# Fitting a minibinder to the edge and face of a sheet

A β-sheet poses two chemical problems for a binder. Its edge offers backbone groups that need well-aligned hydrogen-bond partners, while its face can mix greasy side chains with charged ones. The site here, on the Gnk2-homologous domain of Arabidopsis thaliana cysteine-rich repeat secretory protein 55, presents both.

Target sequence: TGAGLIYFNVANVTEIDPKKFDNELGALFDKIRSEAVLPKNKGLGKGKTKLTPFVTLNGLVQCTRDLSELDCAQCFATAVGSFMTTCHNKKGCRVLYSSCYVRYEFYPF

Starting minibinder, 63 residues: MPEFDSYDWGIIRIGASERLEEKFLEFDEALEELQKNGGSDEEIQELIERYLKEFRDELNRER

Computed backbone of the complex, before any changes:
């Protein structure tokens, strides 16, 4: 019900099996969004994971500091959901909602 | 040449206006430039925070 923007790379993943990509993406974002809601991290989570010896997936999540831990987690959950729908099997995705931002790319950022 | 882009990108607006999309594009360019110049995690966090608040403020004005 919230307004947002999804900005995605039109290029499809070809470097790994789509199911493996889905699993690795999910695991990365479970980790970094859990880290982001820890008070010391002030809403920011960043991380990377190797998909192959030559390809690294890079991720970032951030919510605004005025959100409670619960509201931040809920915003991330909604935004990351777009990775499995609009952005499914894409080589990059950036999702902007009013209080959080999530992004992944195959390059460091 | 700011509009030169080596990637093809799609965009989906979820109840967002063209004005909000313009703000996102400004944010995206600013973030990319900061990262290219070796911006610290703190600088990146502050930039993202500023633009998210601006995006929220603009959404509220449009209602």
């Amino acid at each position: 019900t919230g307004a947002g923007l999804i900005y995605f790379n039109v290029a499809n993943v070809t470097e790994i099996d789509p199911k493996k990509f889905d699993n690795e993406l999910g695991a990365l974002f479970d980790k970094i969004r859990s880290e982001a809601v820890l008070p010391k991290n002030k809403g920011l989570g960043k991380g990377k994971t190797k998909l192959t010896p030559f390809v690294t997936l890079n991720g970032l999540v951030q919510c605004t500091r005025d959100l409670s831990e619960l509201d931040c987690a809920q915003c991330f959950a909604t935004a990351v959901g777009s990775f499995m729908t609009t952005c499914h099997n894409k080589k990059g995705c950036r999702v902007l909602y009013s209080s959080c931002y999530v992004r992944y790319e195959f390059y460091p950022f | 040449m700011p509009e030169f882009d080596s990637y093809d990108w799609g965009i989906i607006r979820i109840g967002a206006s063209e004005r909000l999309e313009e703000k996102f594009l400004e944010f995206d360019e600013a973030l990319e430039e900061l990262q290219k110049n070796g911006g610290s995690d703190e600088e990146i966090q502050e930039l993202i925070e500023r633009y998210l608040k601006e995006f929220r403020d603009e959404l509220n004005r449009e209602r």

Nothing here is measured in a lab: all structures and outcomes are computed predictions.

The binder's strand pairs with target Gly4, Ile6 and Phe8. Its first helix covers target Leu5, Tyr7 and Leu96, and its second reaches the target loop around Arg65. Below, residues belong to the binder unless marked as the target's. Each step starts from the working design, the best so far, and only improvements are carried forward.

## The strand and the helical face

Step 1 is Ile12→Gly, predicted to be affinity-neutral. Position 12 hydrogen-bonds to target Ile6 through its backbone, and glycine keeps that bond, which suggests the side chain is dispensable. The working design stays as it is.

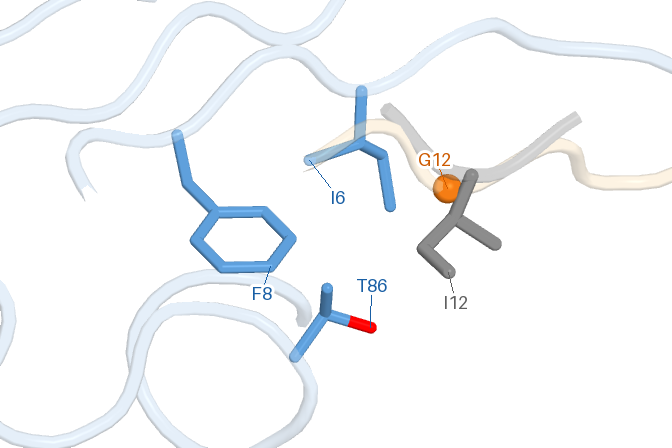
Ile12→Gly near target Ile6, Phe8 and Thr86, with the old side chain gray, the new residue orange and the target blue. Only one of the repeated predictions is pictured each time, with dashes for its possible hydrogen bonds; the text goes by what most predictions agree on, which may be fewer bonds.

Step 2, Asp28→Val + Asp41→Gln, improves predicted affinity. Salt bridges to target Arg94 and Lys46 give way to packing: Val28 against target Tyr7, and Gln41 against target Leu44. Charges are costly to strip of water, so neutral packing may be the better bargain, though neither swap can be credited alone. Both enter the working design.

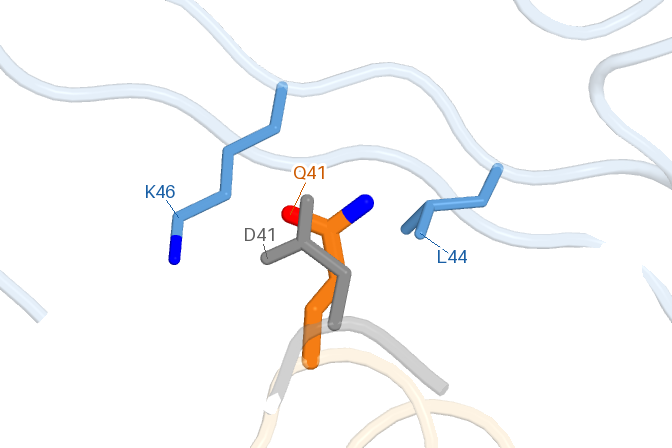
Asp41→Gln beside target Leu44 and Lys46.

With Glu21→Asp + Phe24→Gln, step 3 is expected to associate far less readily than the working design. Glu21 had touched target Leu5, while Phe24 covered target Leu5, Tyr7 and Leu96. The variant cannot be placed reliably. A polar amide plausibly suits this greasy patch poorly, but the shorter acid may contribute.

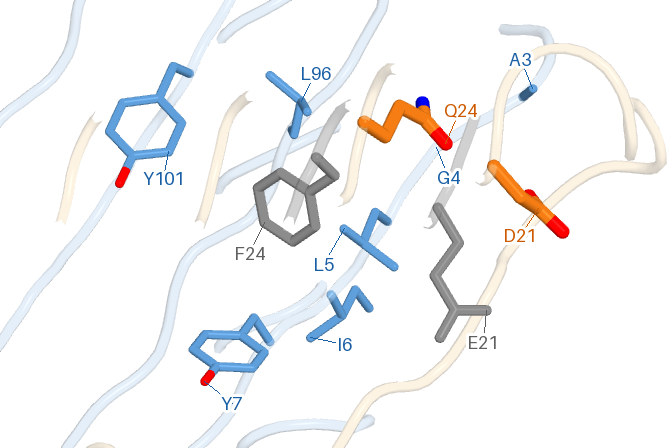
Glu21→Asp + Phe24→Gln around target Leu5, Tyr7 and Leu96.

Step 4 examines Glu32→Ser, and computed binding is on a par with the working design. Serine gives up a salt bridge to target Arg94 and finds no lasting replacement, so that pairing appears to add little. Glu32 stays.

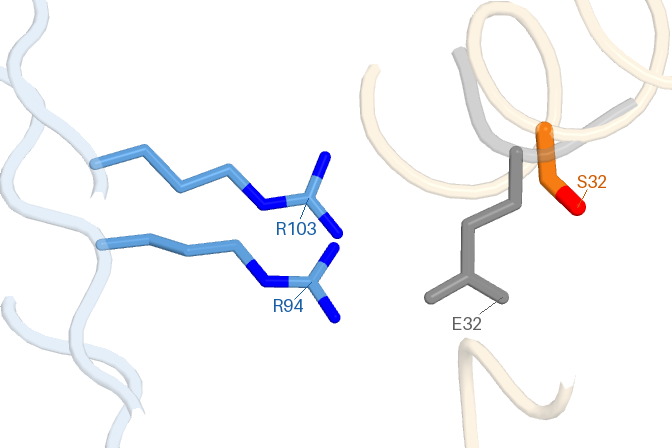
Glu32→Ser near target Arg94 and Arg103.

Step 5, Asp8→Gln + Phe24→Leu, is modelled as affinity-reducing. Gln8 preserves the contacts with target Val10. Leu24 still reaches target Leu5 and Leu96 but misses target Tyr7, and Glu21 slips off target Leu5. Thinner coverage of this patch is a likely cause, although the swaps are not separated.

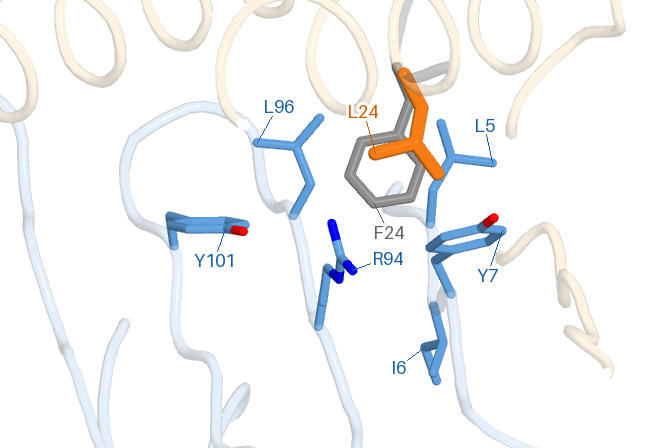
Phe24→Leu among target Leu5, Tyr7 and Leu96.

In step 6, Ala16→Leu + Phe55→Tyr greatly weakens predicted affinity. Ala16 had rested on target Leu5, and Phe55 against target Leu5, Leu96, Tyr97 and Ser98. No dependable bound arrangement emerges, so crowding by leucine and burial of the tyrosine hydroxyl remain only possibilities.

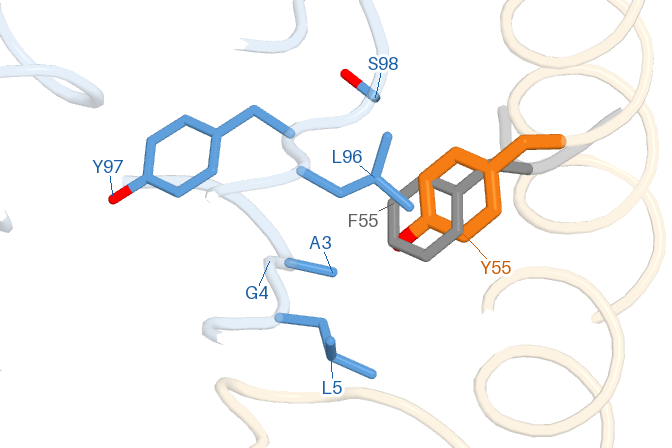
Phe55→Tyr beside target Leu5, Leu96, Tyr97 and Ser98.

## The strand and its surroundings

Step 7 makes Ile12→Glu + Ala16→Pro, a variant expected to associate less readily. Glu12 keeps the backbone pairing and adds a hydrogen bond to target Thr86. However, Pro16 leaves target Leu5, and Glu46 loses its salt bridge to target Arg65. Proline may distort the loop, or the new charge may be costly. An added hydrogen bond guarantees nothing.

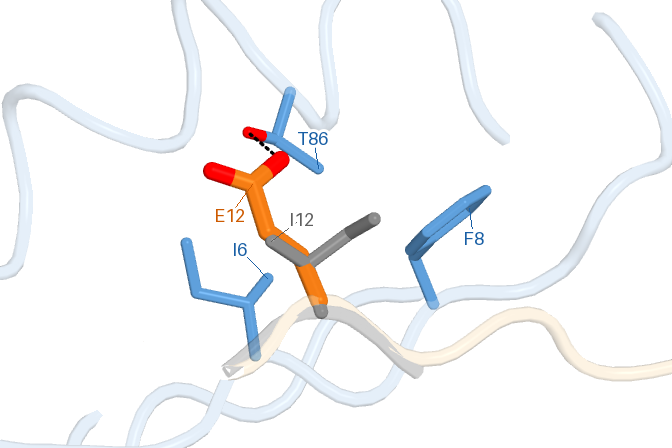
Ile12→Glu near target Ile6, Phe8 and Thr86.

For Asp8→Glu, step 8, the result is parity in computed binding. Both acids touch target Val10 and bond to its backbone, so the extra methylene seems immaterial. Asp8 stays.

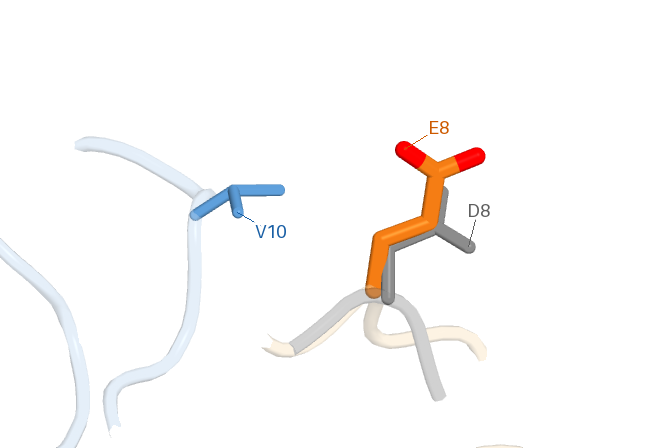
Asp8→Glu beside target Val10.

Step 9, Ile11→Phe + Phe55→Gln, is predicted to be strongly affinity-reducing. Phe11 keeps target Tyr7 and also reaches target Leu5. Gln55 retains only target Leu96, letting go of target Leu5, Tyr97 and Ser98. Together with step 6, this suggests that position 55 needs a nonpolar ring, though it never changes alone.

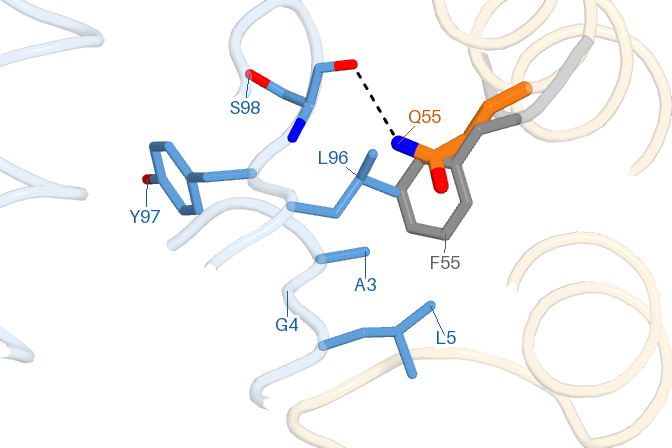
Phe55→Gln near target Leu5, Leu96, Tyr97 and Ser98.

In step 10, Trp9→Phe improves predicted affinity and joins the working design. The smaller ring still lies against target Tyr7 and Asn9 but no longer touches target Phe8. The contacts do not explain the gain; perhaps the bulky indole fits awkwardly beside the paired strands.

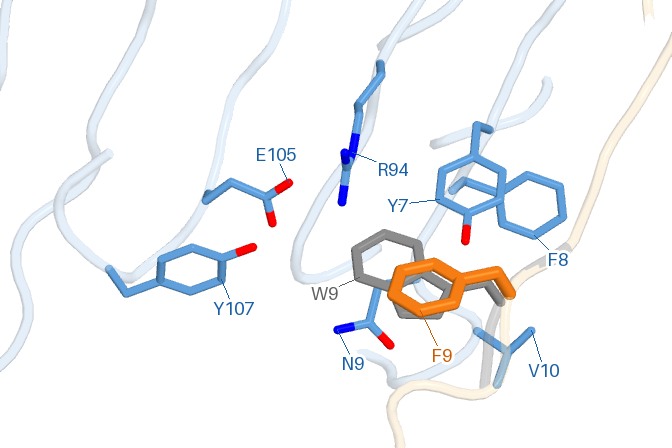
Trp9→Phe near target Tyr7, Phe8 and Asn9.

The Arg13→Met variant of step 11 is expected to associate less readily. Either side chain lies against target Leu5, but Val28 now loses target Tyr7 and Lys53 loses target Thr64, while Ile11 and Leu59 gain contacts. The binder may be settling differently. Evidently a greasy neighbour does not always call for a greasier residue.

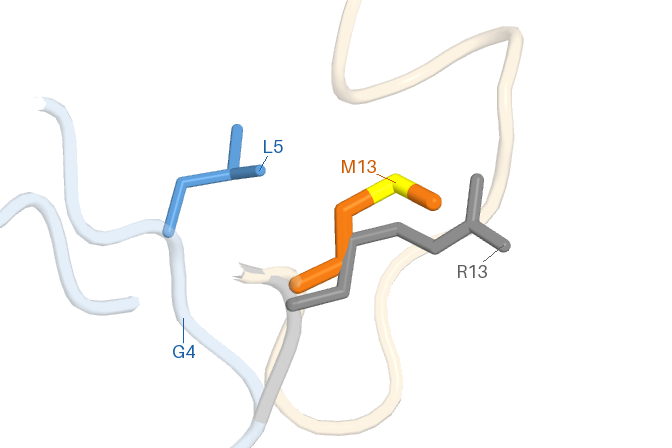
Arg13→Met beside target Gly4 and Leu5.

## The strand's ends and flanking loops

Step 12 examines Asp5→His, and the result is a gain in computed binding. Neither residue holds a lasting contact with the target. Nearby, however, the binder's Tyr7 settles against target Tyr7 and Asn9 and hydrogen-bonds to target Glu105. The benefit may therefore be indirect, through a repositioned loop. His5 is carried forward.

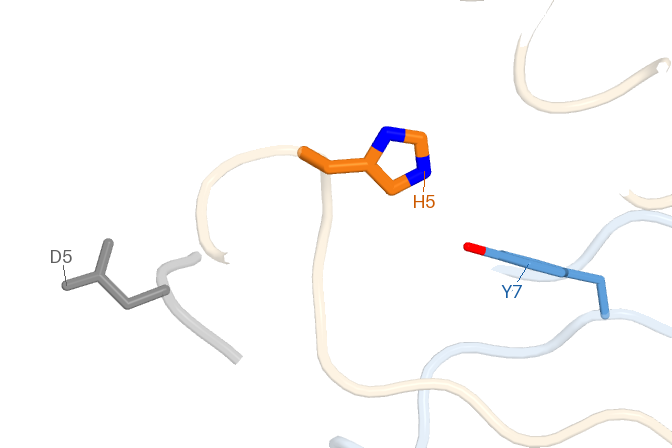
Asp5→His with target Tyr7, the old binder laid onto the new pose.

Step 13, Gly15→Tyr, is modelled as strongly affinity-reducing. Gly15 only grazes target Ala3, yet with tyrosine the binder finds no convincing placement. Glycine takes little room and allows unusual backbone angles, and either property could matter where the strand ends.

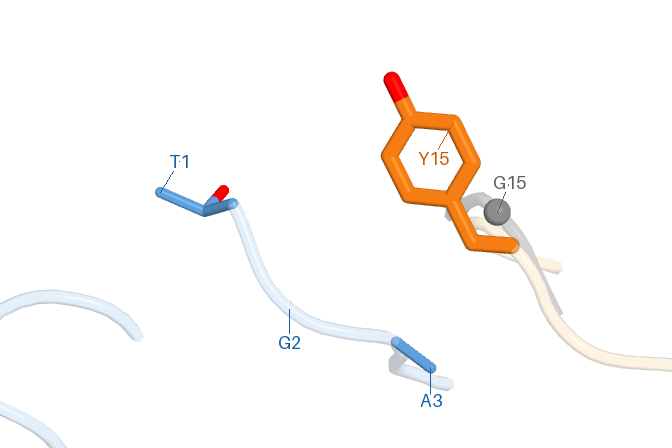
Gly15→Tyr near target Thr1, Gly2 and Ala3.

In step 14, Phe9→Ala leaves predicted affinity about as it is. Even alanine maintains the contact with target Tyr7. The gain in step 10 thus probably owes more to removing tryptophan than to adding phenylalanine. Phe9 stays.

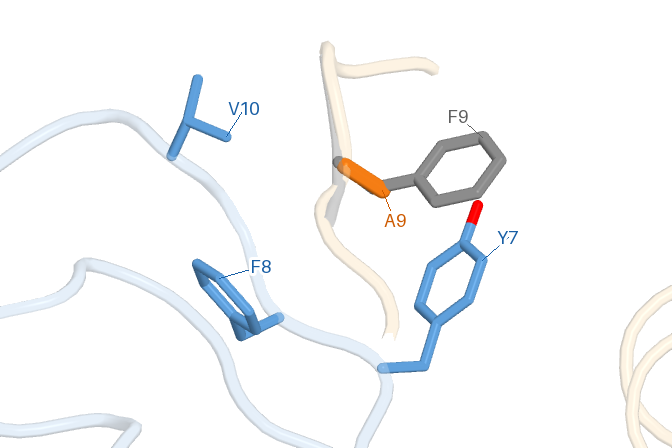
Phe9→Ala near target Tyr7, Phe8 and Val10.

With Ser6→Lys + Ile14→Leu, step 15 is expected to associate about as readily as the working design. Position 6 has no steady partner either way. Leu14 reproduces isoleucine's backbone bond to target Gly4 and its packing against target Gly4 and Ile6, as suits a conservative swap. Neither is kept.

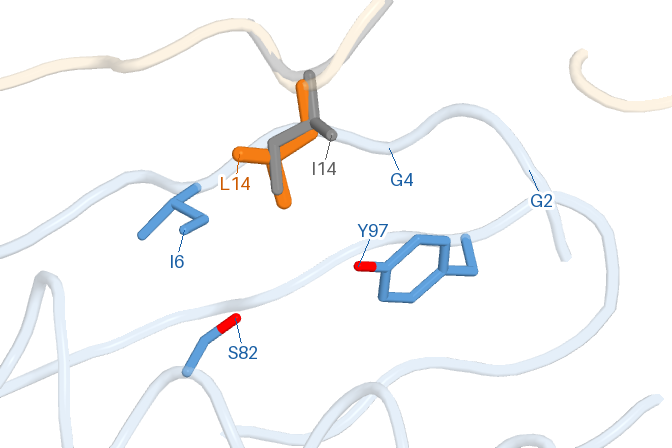
Ile14→Leu near target Gly4, Ile6 and Tyr97.

For the binder's Tyr7→Phe, step 16, computed binding shows a loss. Removing the hydroxyl eliminates the hydrogen bond to target Glu105, and the ring also leaves target Tyr7, Asn9 and Tyr107. That polar tether seems to hold the whole side chain in place.

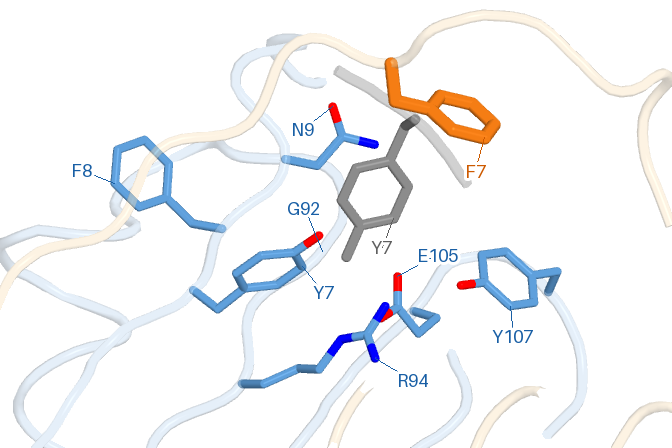
Binder Tyr7→Phe near target Tyr7, Asn9, Glu105 and Tyr107.

Step 17, Asp8→Tyr, is predicted to be affinity-reducing. Tyr8 keeps the backbone bond to target Val10 and adds packing there, but the binder's neighbouring Tyr7 loses target Tyr7, target Asn9 and its bond to target Glu105. Since glutamate is tolerated in step 8, the ring's bulk or the missing charge may unsettle the loop.

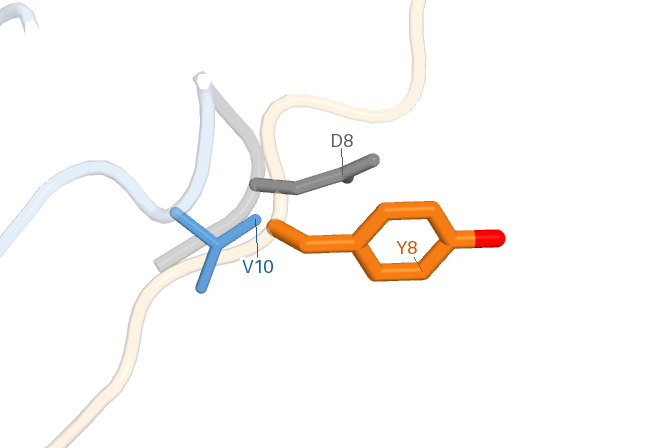
Asp8→Tyr beside target Val10.

## The second helix and the target's polar loop

In step 18, Glu49→Trp weakens predicted affinity. Glutamate had touched target Thr64 and held target Arg65 by both a salt bridge and a hydrogen bond to its backbone. Tryptophan lies against target Lys42, Gln62 and Arg65 and bonds to the backbone of target Cys63. These contacts apparently cannot replace a well-matched charge.

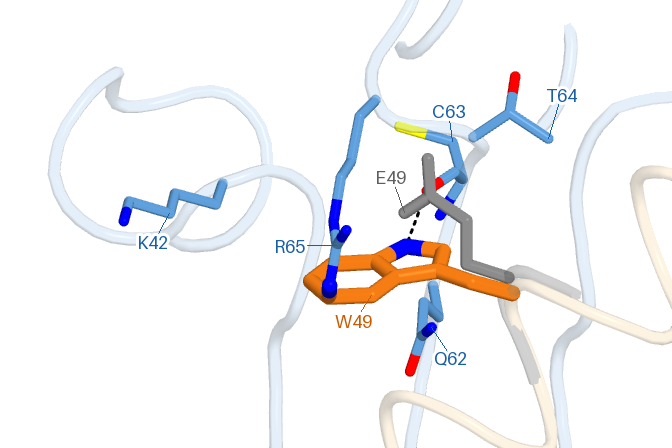
Glu49→Trp among target Lys42, Gln62, Cys63, Thr64 and Arg65.

## The whole interface

The best design is that of step 12, carrying Asp5→His + Trp9→Phe + Asp28→Val + Asp41→Gln. Its predicted binding is far better than the starting design's, and its interface is confidently modelled.

Final sequence: MPEFHSYDFGIIRIGASERLEEKFLEFVEALEELQKNGGSQEEIQELIERYLKEFRDELNRER

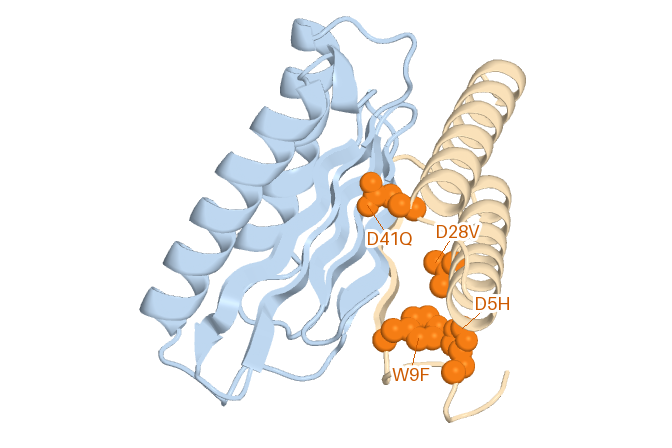
The final complex, with the target pale blue, the binder pale orange and the changed side chains as orange spheres.

Along the sheet's edge, the predictions favor backbone pairing through binder positions 8, 10, 12 and 14, with some freedom in the side chains. They prefer phenylalanine or alanine to tryptophan at 9, arginine to methionine at 13, and histidine to aspartate at 5, along with a tyrosine at 7 that reaches target Glu105.

On the face, they favor phenylalanines at 24 and 55 over target Leu5 and Leu96, and neutral Val28 and Gln41, although all of this rests on paired swaps. Beside target Arg65, they favor glutamate at 49.

The changes they discourage are polar groups on the greasy patch, large rings in place of Asp8, Gly15 or Glu49, and, less certainly, leucine or proline in place of Ala16.